# Shaping a minibinder against a DUF4440 protein

A single tryptophan stands out in the binding site of our target, a DUF4440 domain-containing protein from Hirschia. It sits on a helix, in a site that combines nonpolar helical surfaces with polar loops. Every structure and every change in binding described here is computed, not measured.

Target sequence: MTTGNLPTNSSISKEVNDEIQTYFNDYADAFASYDFKAIRNMWSLPCLVTSNKRNLAFSDPTEFLESLTKLGTFGKSVGMTKMQKIVVENCEIAPETVSAITKDTIFNQDGEVIVSWEQTYILQRIDNQWKAIATISTGEVTSWAAMGSKLAVKAASSDNIYID

Starting minibinder, 83 residues: MELSPSERRLRRLLKAARFIMKVESGEISDLDPLDDFDPEDIEILVNLLVGQAYFRSLDSGDPEAEARAERLIERIRAYVARR

Backbone model:
């Protein structure tokens, strides 16, 4: 019989699973508070941000902070007041390295869902702290881009005098 | 009748989106419509331009989306500063 444990959710300890969920709870709280310096400090650079159309690599903390801030400005414009990041899958893929999939949800001040997506992260435990080193942000990018398109369509159909 | 906070924000957001759409289509060339924008309207407009262009550049692969938005933001800021 061949032996070997493939990384799965069932192979990760409860302690690590709880640490990863705590990491994303803190991440979500910082994002919804527009505390992008706190989010930058939850990442280890260089890092990789990928999507369907672009792959970005950040080695410069200032450039990374600027990119995070752009995400936040869209959140502000649409009235984000709360974020939730729930770990739906995780797996130890190497020593001290976890892949995690989160379901991310943005809420307005009335508690209504603005947008929701899934996002994949690679986290490493560095100096006894979990840090993100990569994310696959396709769901985030497509969901926020789709919201922009919905706003344009709704604006075109509005009875405001600026639309003829 | 009173609008909820979310309804008021949506109305401001649609106001900003209509302005962007008309500028992009060439329907308006002067920024005089901004005379009807209060400081919160301007803040929402600029934030929408930055965020929309960022995600358009990532989703479509169009690197000029951000440059176009930045040029429009510069014009908006100059106009608001002079009124």
């Amino acid at each position: 019989m061949t032996t070997g444990n493939l990384p799965t959710n069932s192979s990760i300890s409860k302690e690590v699973n709880d640490e990863i969920q705590t990491y994303f709870n803190d991440y979500a709280d910082a994002f919804a508070s527009y505390d992008f310096k706190a989010i930058r400090n939850m990442w280890s650079l260089p890092c990789l941000v990928t999507s369907n159309k672009r792959n970005l690599a950040f080695s410069d903390p200032t450039e990374f902070l600027e990119s995070l801030t752009k995400l936040g400005t869209f959140g502000k414009s649409v009235g984000m007041t709360k974020m939730q990041k729930i770990v739906v899958e995780n797996c130890e893929i190497a020593p001290e390295t976890v892949s995690a999939i989160t379901k991310d949800t943005i809420f307005n001040q009335d508690g209504e869902v603005i947008v929701s997506w899934e996002q994949t992260y690679i986290l490493q435990r560095i100096d006894n702290q979990w840090k993100a080193i990569a994310t696959i942000s396709t769901g985030e990018v497509t969901s926020w881009a789709a919201m922009g398109s919905k706003l344009a369509v709704k604006a075109a159909s509005s009875d405001n005098i600026y639309i003829d | 009748m009173e609008l909820s906070p979310s309804e008021r924000r949506l109305r401001r957001l649609l106001k900003a989106a209509r302005f962007i759409m008309k500028v992009e289509s060439g329907e308006i060339s002067d920024l005089d419509p901004l005379d009807d924008f209060d400081p919160e309207d301007i803040e929402i407009l600029v934030n929408l331009l930055v965020g929309q262009a960022y995600f358009r550049s990532l989703d479509s692969g169009d690197p000029e989306a951000e440059a176009r938005a930045e040029r429009l933001i510069e014009r908006i800021r100059a106009y608001v500063a002079r009124r």

The tryptophan is the target's W144. Helix 3 of the binder lies against it and the target's L71, F74 and V141, while helix 1 runs from the target's N108–D110 loop toward L151 and A155. Each step makes substitutions in the binder and is compared with the parent, the best design so far.

## Step 1: L13N

L13, in binder helix 1, rests against the target's S77, V78 and L151. With L13N, the predicted grip on the target is loosened.

No reliable pose emerges. A polar amide is probably a poor match for the nonpolar V78 and L151.

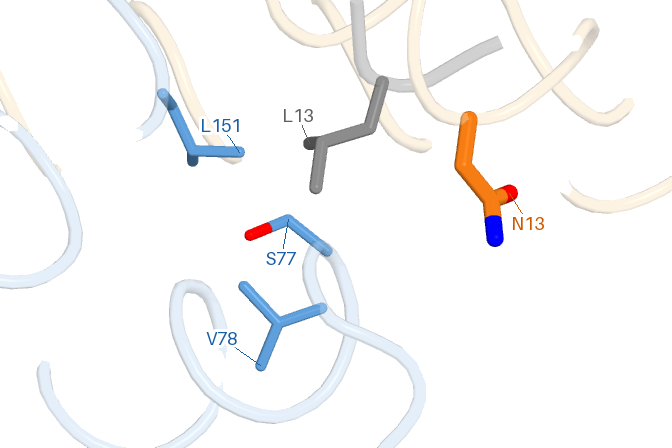
L13N, laid onto the parent's pose, is shown near S77, V78 and L151, with the old side chain gray, the new one orange and target residues blue. In every panel, a dashed line is a polar contact in that particular model; the text follows the consensus of the predictions, so the two can differ.

## Step 2: D36R+L58A

D36, in helix 2, has no lasting contact with the target, while L58, in helix 3, lies against the target's R54, L56 and V141. The variant's predicted affinity is lower than the parent's.

Its placement is uncertain. Alanine may leave a nonpolar gap, but the charge reversal at 36 could also contribute.

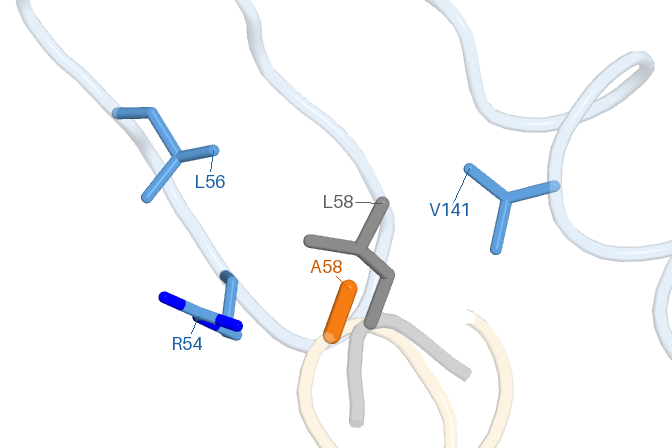
L58A is laid onto the parent's pose beside the target's R54, L56 and V141.

## Step 3: S6G

S6, near the start of helix 1, hydrogen-bonds to the target's N108 and D110. The S6G variant's modelled grip is much tighter than before, and it becomes the parent.

G6 bonds to D110 through its backbone. Elsewhere, the binder's R9 gains contact with the target's V78, I44 with S77, and L58 forms a backbone hydrogen bond with S51. Removing the side chain may let the helix settle closer.

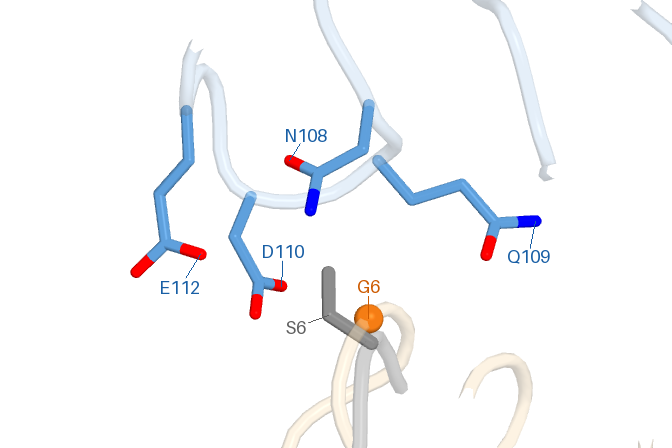
S6G is shown with the target's N108, Q109, D110 and E112.

## Step 4: Y54K

Y54, in helix 3, hydrogen-bonds to the target's S67 and leans on K70 and L71. Y54K is expected to leave the binder holding on far less tightly.

The variant has no dependable pose. Lysine gives up the aromatic surface and would bring a positive charge near K70, both plausible costs.

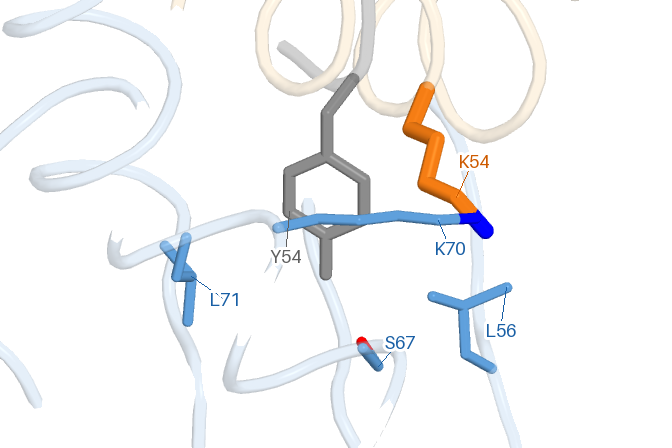
Y54K is laid onto the parent's pose among the target's L56, S67, K70 and L71.

## Step 5: F55I+E66D

F55, in helix 3, touches the target's L71, F74, E140, V141 and W144. E66, in helix 4, forms a salt bridge with the target's K70. The pair greatly tightens the predicted grip, and both substitutions are carried forward.

I55 keeps F74, V141 and W144, leaves L71 and E140, and picks up A145. D66 preserves the salt bridge, while the binder's I44 loses the target's S77. A compact branched side chain may fit this nonpolar patch better, though we cannot divide the credit between the substitutions.

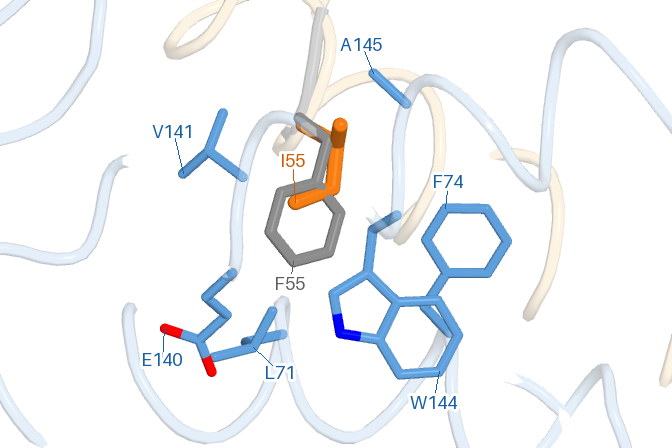
F55I is shown with the target's L71, F74, E140, V141, W144 and A145.

## Step 6: L10Y

L10, in helix 1, only grazes the target's K154. The computed affinity of L10Y is about the same as the parent's, so the parent stays.

Y10 brushes L151 and K154, and the binder's R9 loses the target's V78. This position seems too peripheral for a ring to add much.

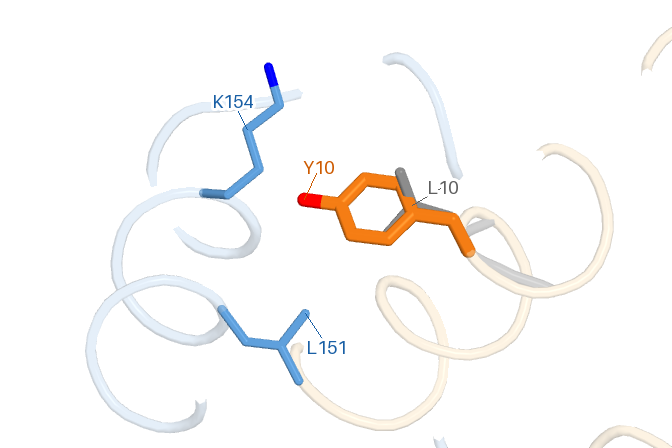
L10Y is shown beside the target's L151 and K154.

## Step 7: Y54H

The binder's Y54 still bonds to the target's S67 and lies along K70 and L71. The Y54H variant's predicted grip is far looser than before.

No trustworthy pose is found. Histidine is aromatic but shorter and more polar, and probably cannot both cover this surface and reach S67.

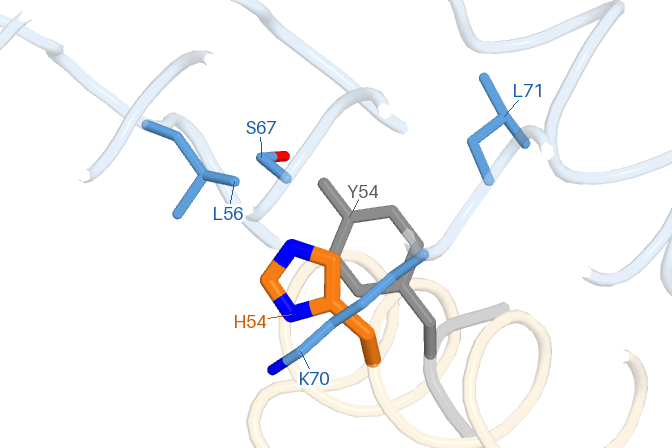
Y54H is laid onto the parent's pose near the target's L56, S67, K70 and L71.

## Step 8: L58I+G61I

L58 touches the target's L56 and V141 and shares a backbone-to-backbone hydrogen bond with K53. G61, in the loop after helix 3, skims the target's K53 and R54. Together, the substitutions are predicted to leave the binder binding much less tightly.

The pose becomes uncertain. Branching near the backbone might spoil the fit at 58, or isoleucine might strain a turn that needs glycine.

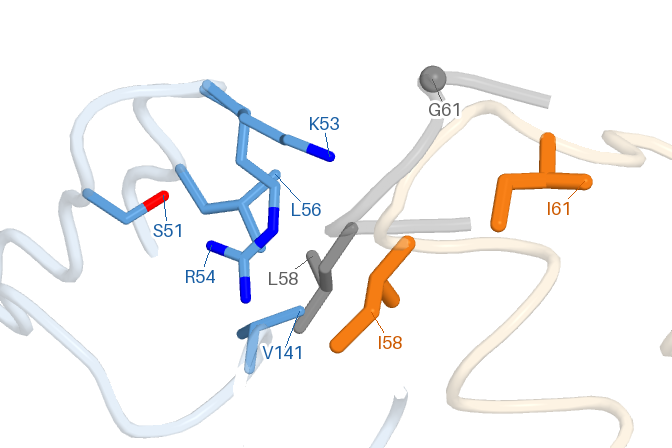
L58I+G61I is shown with the target's S51, K53, R54, L56 and V141.

## Step 9: R9H

R9, in helix 1, hydrogen-bonds to the backbone of the target's K76 and S77 and rests on V78 and G79. R9H tightens the modelled grip and is carried forward.

H9 bonds to the backbone of S77 and G79, keeps the V78 and G79 packing, and adds Q109, although the binder's L13 loses S77. A compact polar ring may fill this spot with less loss of flexibility than arginine.

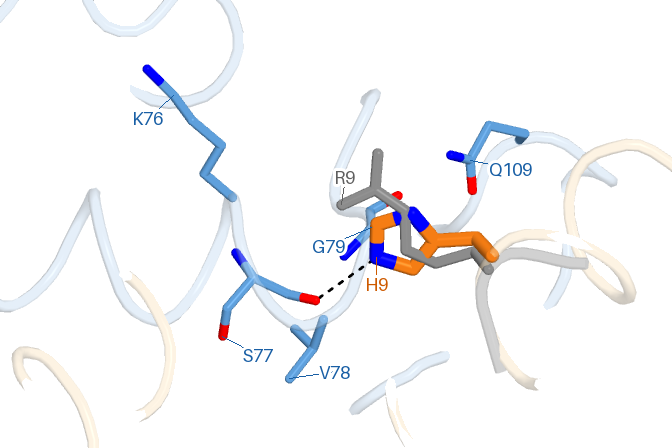
R9H is shown with the target's K76, S77, V78, G79 and Q109.

## Step 10: Q52A

Q52, in helix 3, lies against the target's F74. The predicted affinity of Q52A is far lower than the parent's.

The variant cannot be placed with confidence. Although glutamine is polar, its methylene groups can cover an aromatic ring, and alanine is probably too short to do so.

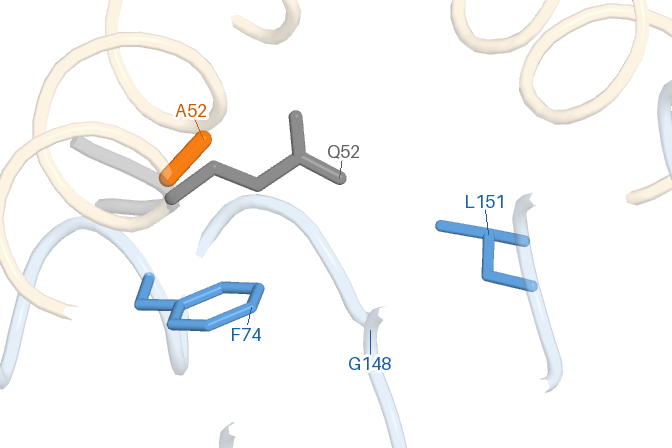
Q52A is laid onto the parent's pose near the target's F74, G148 and L151.

## Step 11: H9S

The binder's H9 bonds to the backbone of the target's S77 and G79 and contacts V78 and Q109. The H9S variant's computed grip is much looser than before.

S9 retains only a faint contact with Q109. Serine can form hydrogen bonds, but apparently lacks the reach and bulk needed here.

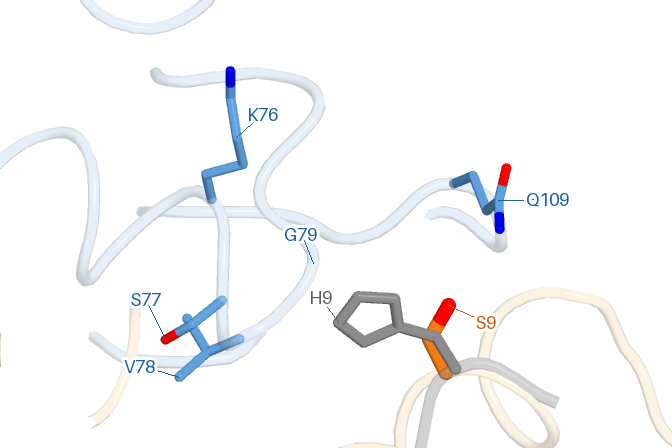
H9S is shown with the target's K76, S77, V78, G79 and Q109.

## Step 12: P5F

P5 opens helix 1 and sits against the target's Q109. P5F is expected to weaken binding greatly.

F5 still touches Q109, while the distant D59 of the binder loses a hydrogen bond to the target's N52. The local contacts do not explain the result; proline may help define the start of the helix.

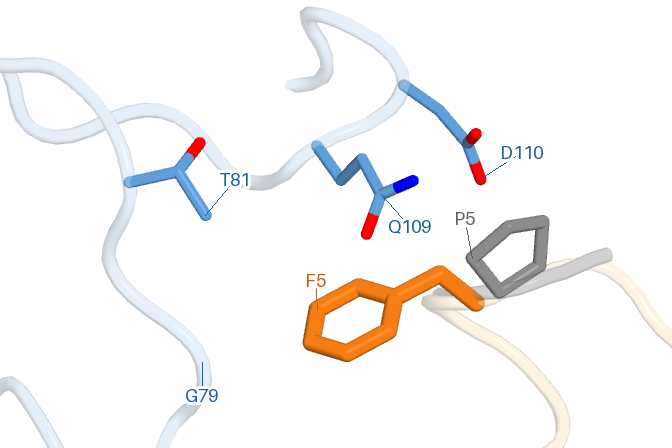
P5F is shown with the target's G79, T81, Q109 and D110.

## Step 13: R11F

R11, in helix 1, makes only a glancing contact with D164, the target's last residue. R11F greatly loosens the predicted grip.

No convincing pose remains. Losing a charge attraction may contribute, but so slight a contact hardly explains the effect.

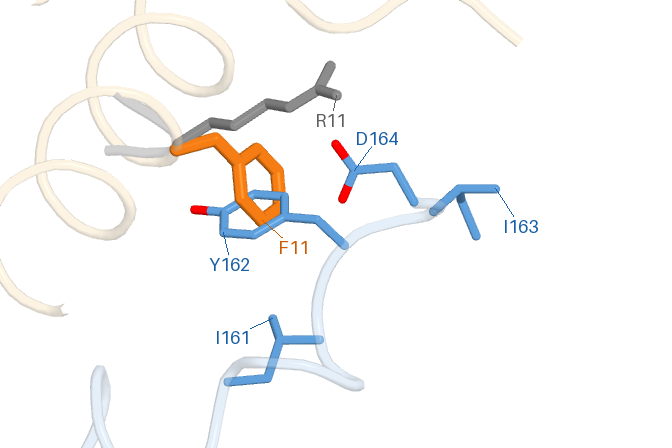
R11F is laid onto the parent's pose near the target's I161, Y162, I163 and D164.

## Step 14: K22M+Y54H

K22, in helix 1, makes no consistent target contact, while Y54 engages the target's S67, K70 and L71. The variant's modelled affinity is far below the parent's.

The binder shifts, and its H54 meets the target's R54 instead. M22 stays clear of the target, the binder's L14 loses A155, and D59 loses its bond to N52. Given step 7, histidine is the likelier cause.

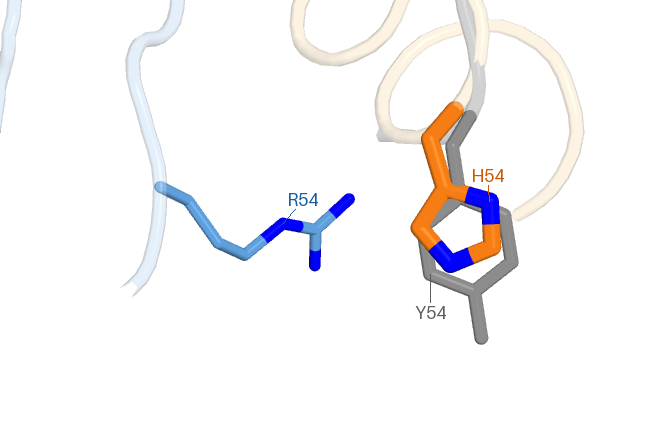
Y54H is shown beside the target's R54, with the parent laid onto the new pose.

## Step 15: Y54V

The parent's Y54 spans the target's S67, K70 and L71. The Y54V variant's predicted grip is far looser than before.

V54 touches only K70. Taken with lysine and histidine, this suggests that the position needs tyrosine's combination of a broad ring and a far-reaching hydroxyl.

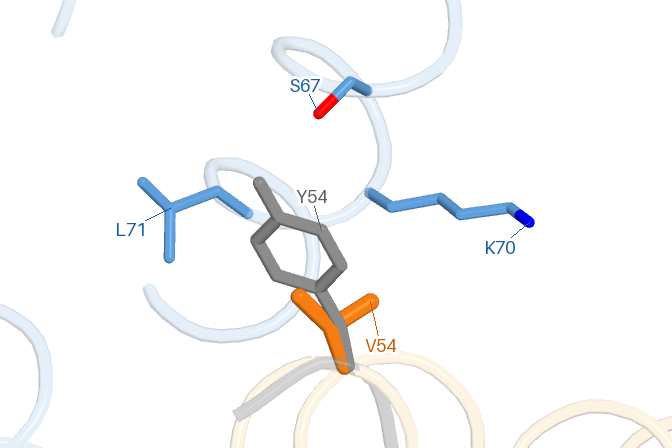
Y54V is shown with the target's S67, K70 and L71.

## Step 16: H9W

The binder's H9 lies between the target's S77–G79 stretch and Q109. H9W is expected to leave the binder binding about as tightly, and histidine is retained.

W9 bonds to the backbone of S77 and rests on S77, V78 and G79. It gives up Q109 and the G79 hydrogen bond, and the binder's D59 loses its bond to the target's N52. The larger ring's packing may offset these losses.

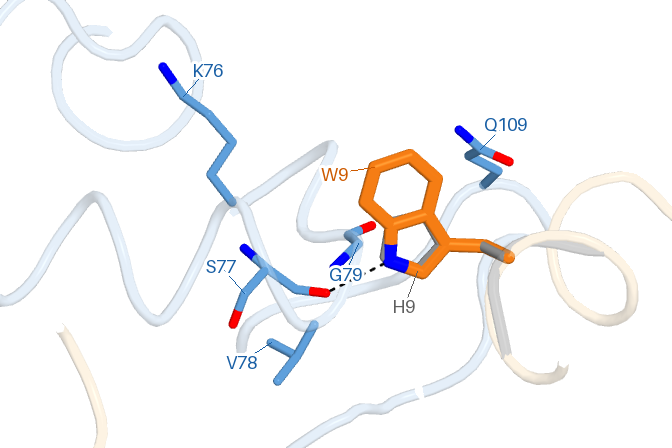
H9W is shown with the target's K76, S77, V78, G79 and Q109.

## Step 17: Q52A+S60T

In helix 3, Q52 rests on the target's F74 and S60 just brushes K53. The pair loosens the predicted grip, though less severely than Q52A alone.

A52 scarcely reaches F74, T60 remains marginal at K53, and the binder's L48 gains the target's S77. Reduced coverage of F74 is again the likely cost. The contacts do not clearly show why adding S60T softens it.

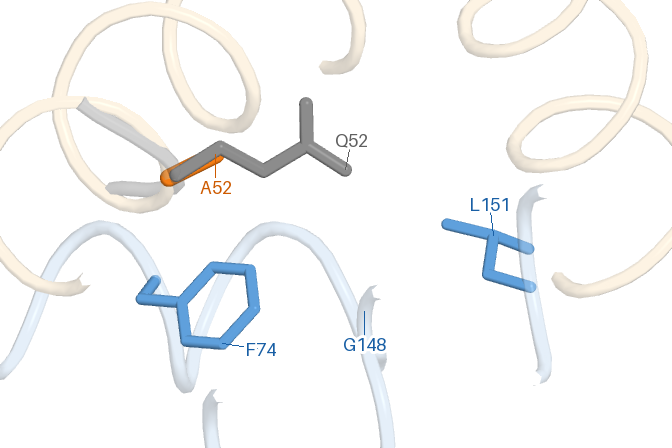
Q52A is shown with the target's F74, G148 and L151.

## The resulting design

The best design carries S6G+R9H+F55I+E66D. It is predicted to bind far more tightly than the starting design, with a confidently modelled interface.

Final sequence: MELSPGERHLRRLLKAARFIMKVESGEISDLDPLDDFDPEDIEILVNLLVGQAYIRSLDSGDPEADARAERLIERIRAYVARR

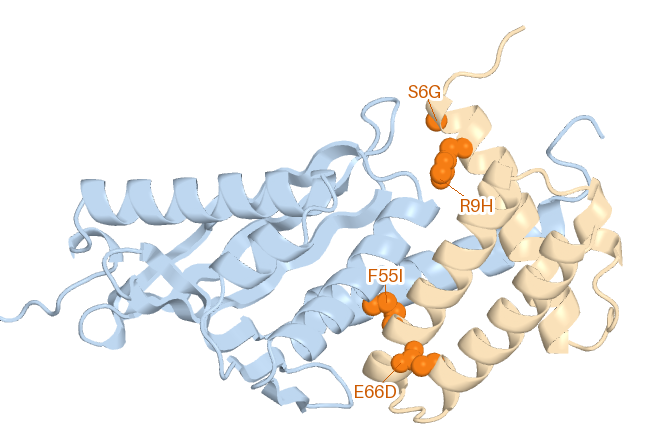
The final complex is shown with the target pale blue, the binder pale orange and the side chains that differ from the start as orange spheres.

## What this target wants from a binder

On binder helix 3, the predictions favor tyrosine at 54 for the target's S67, K70 and L71, and a side chain with glutamine's reach at 52 to cover F74. They also favor isoleucine at 55 against F74, W144 and A145, aspartate at 66 in helix 4 to pair with K70, and leucine at 58 against L56 and V141, although these three positions were changed only in paired substitutions.

On helix 1, they favor proline at 5, glycine at 6 beside the target's D110, and leucine at 13 against V78 and L151. Position 9 does best with a ring that can hydrogen-bond to the target backbone around S77, either histidine or tryptophan. Position 10 tolerates tyrosine without gain.

The predictions argue against short side chains at 9 and 52, asparagine at 13, phenylalanine at 5 or 11, isoleucine at both 58 and 61, and every replacement tried for the binder's Y54.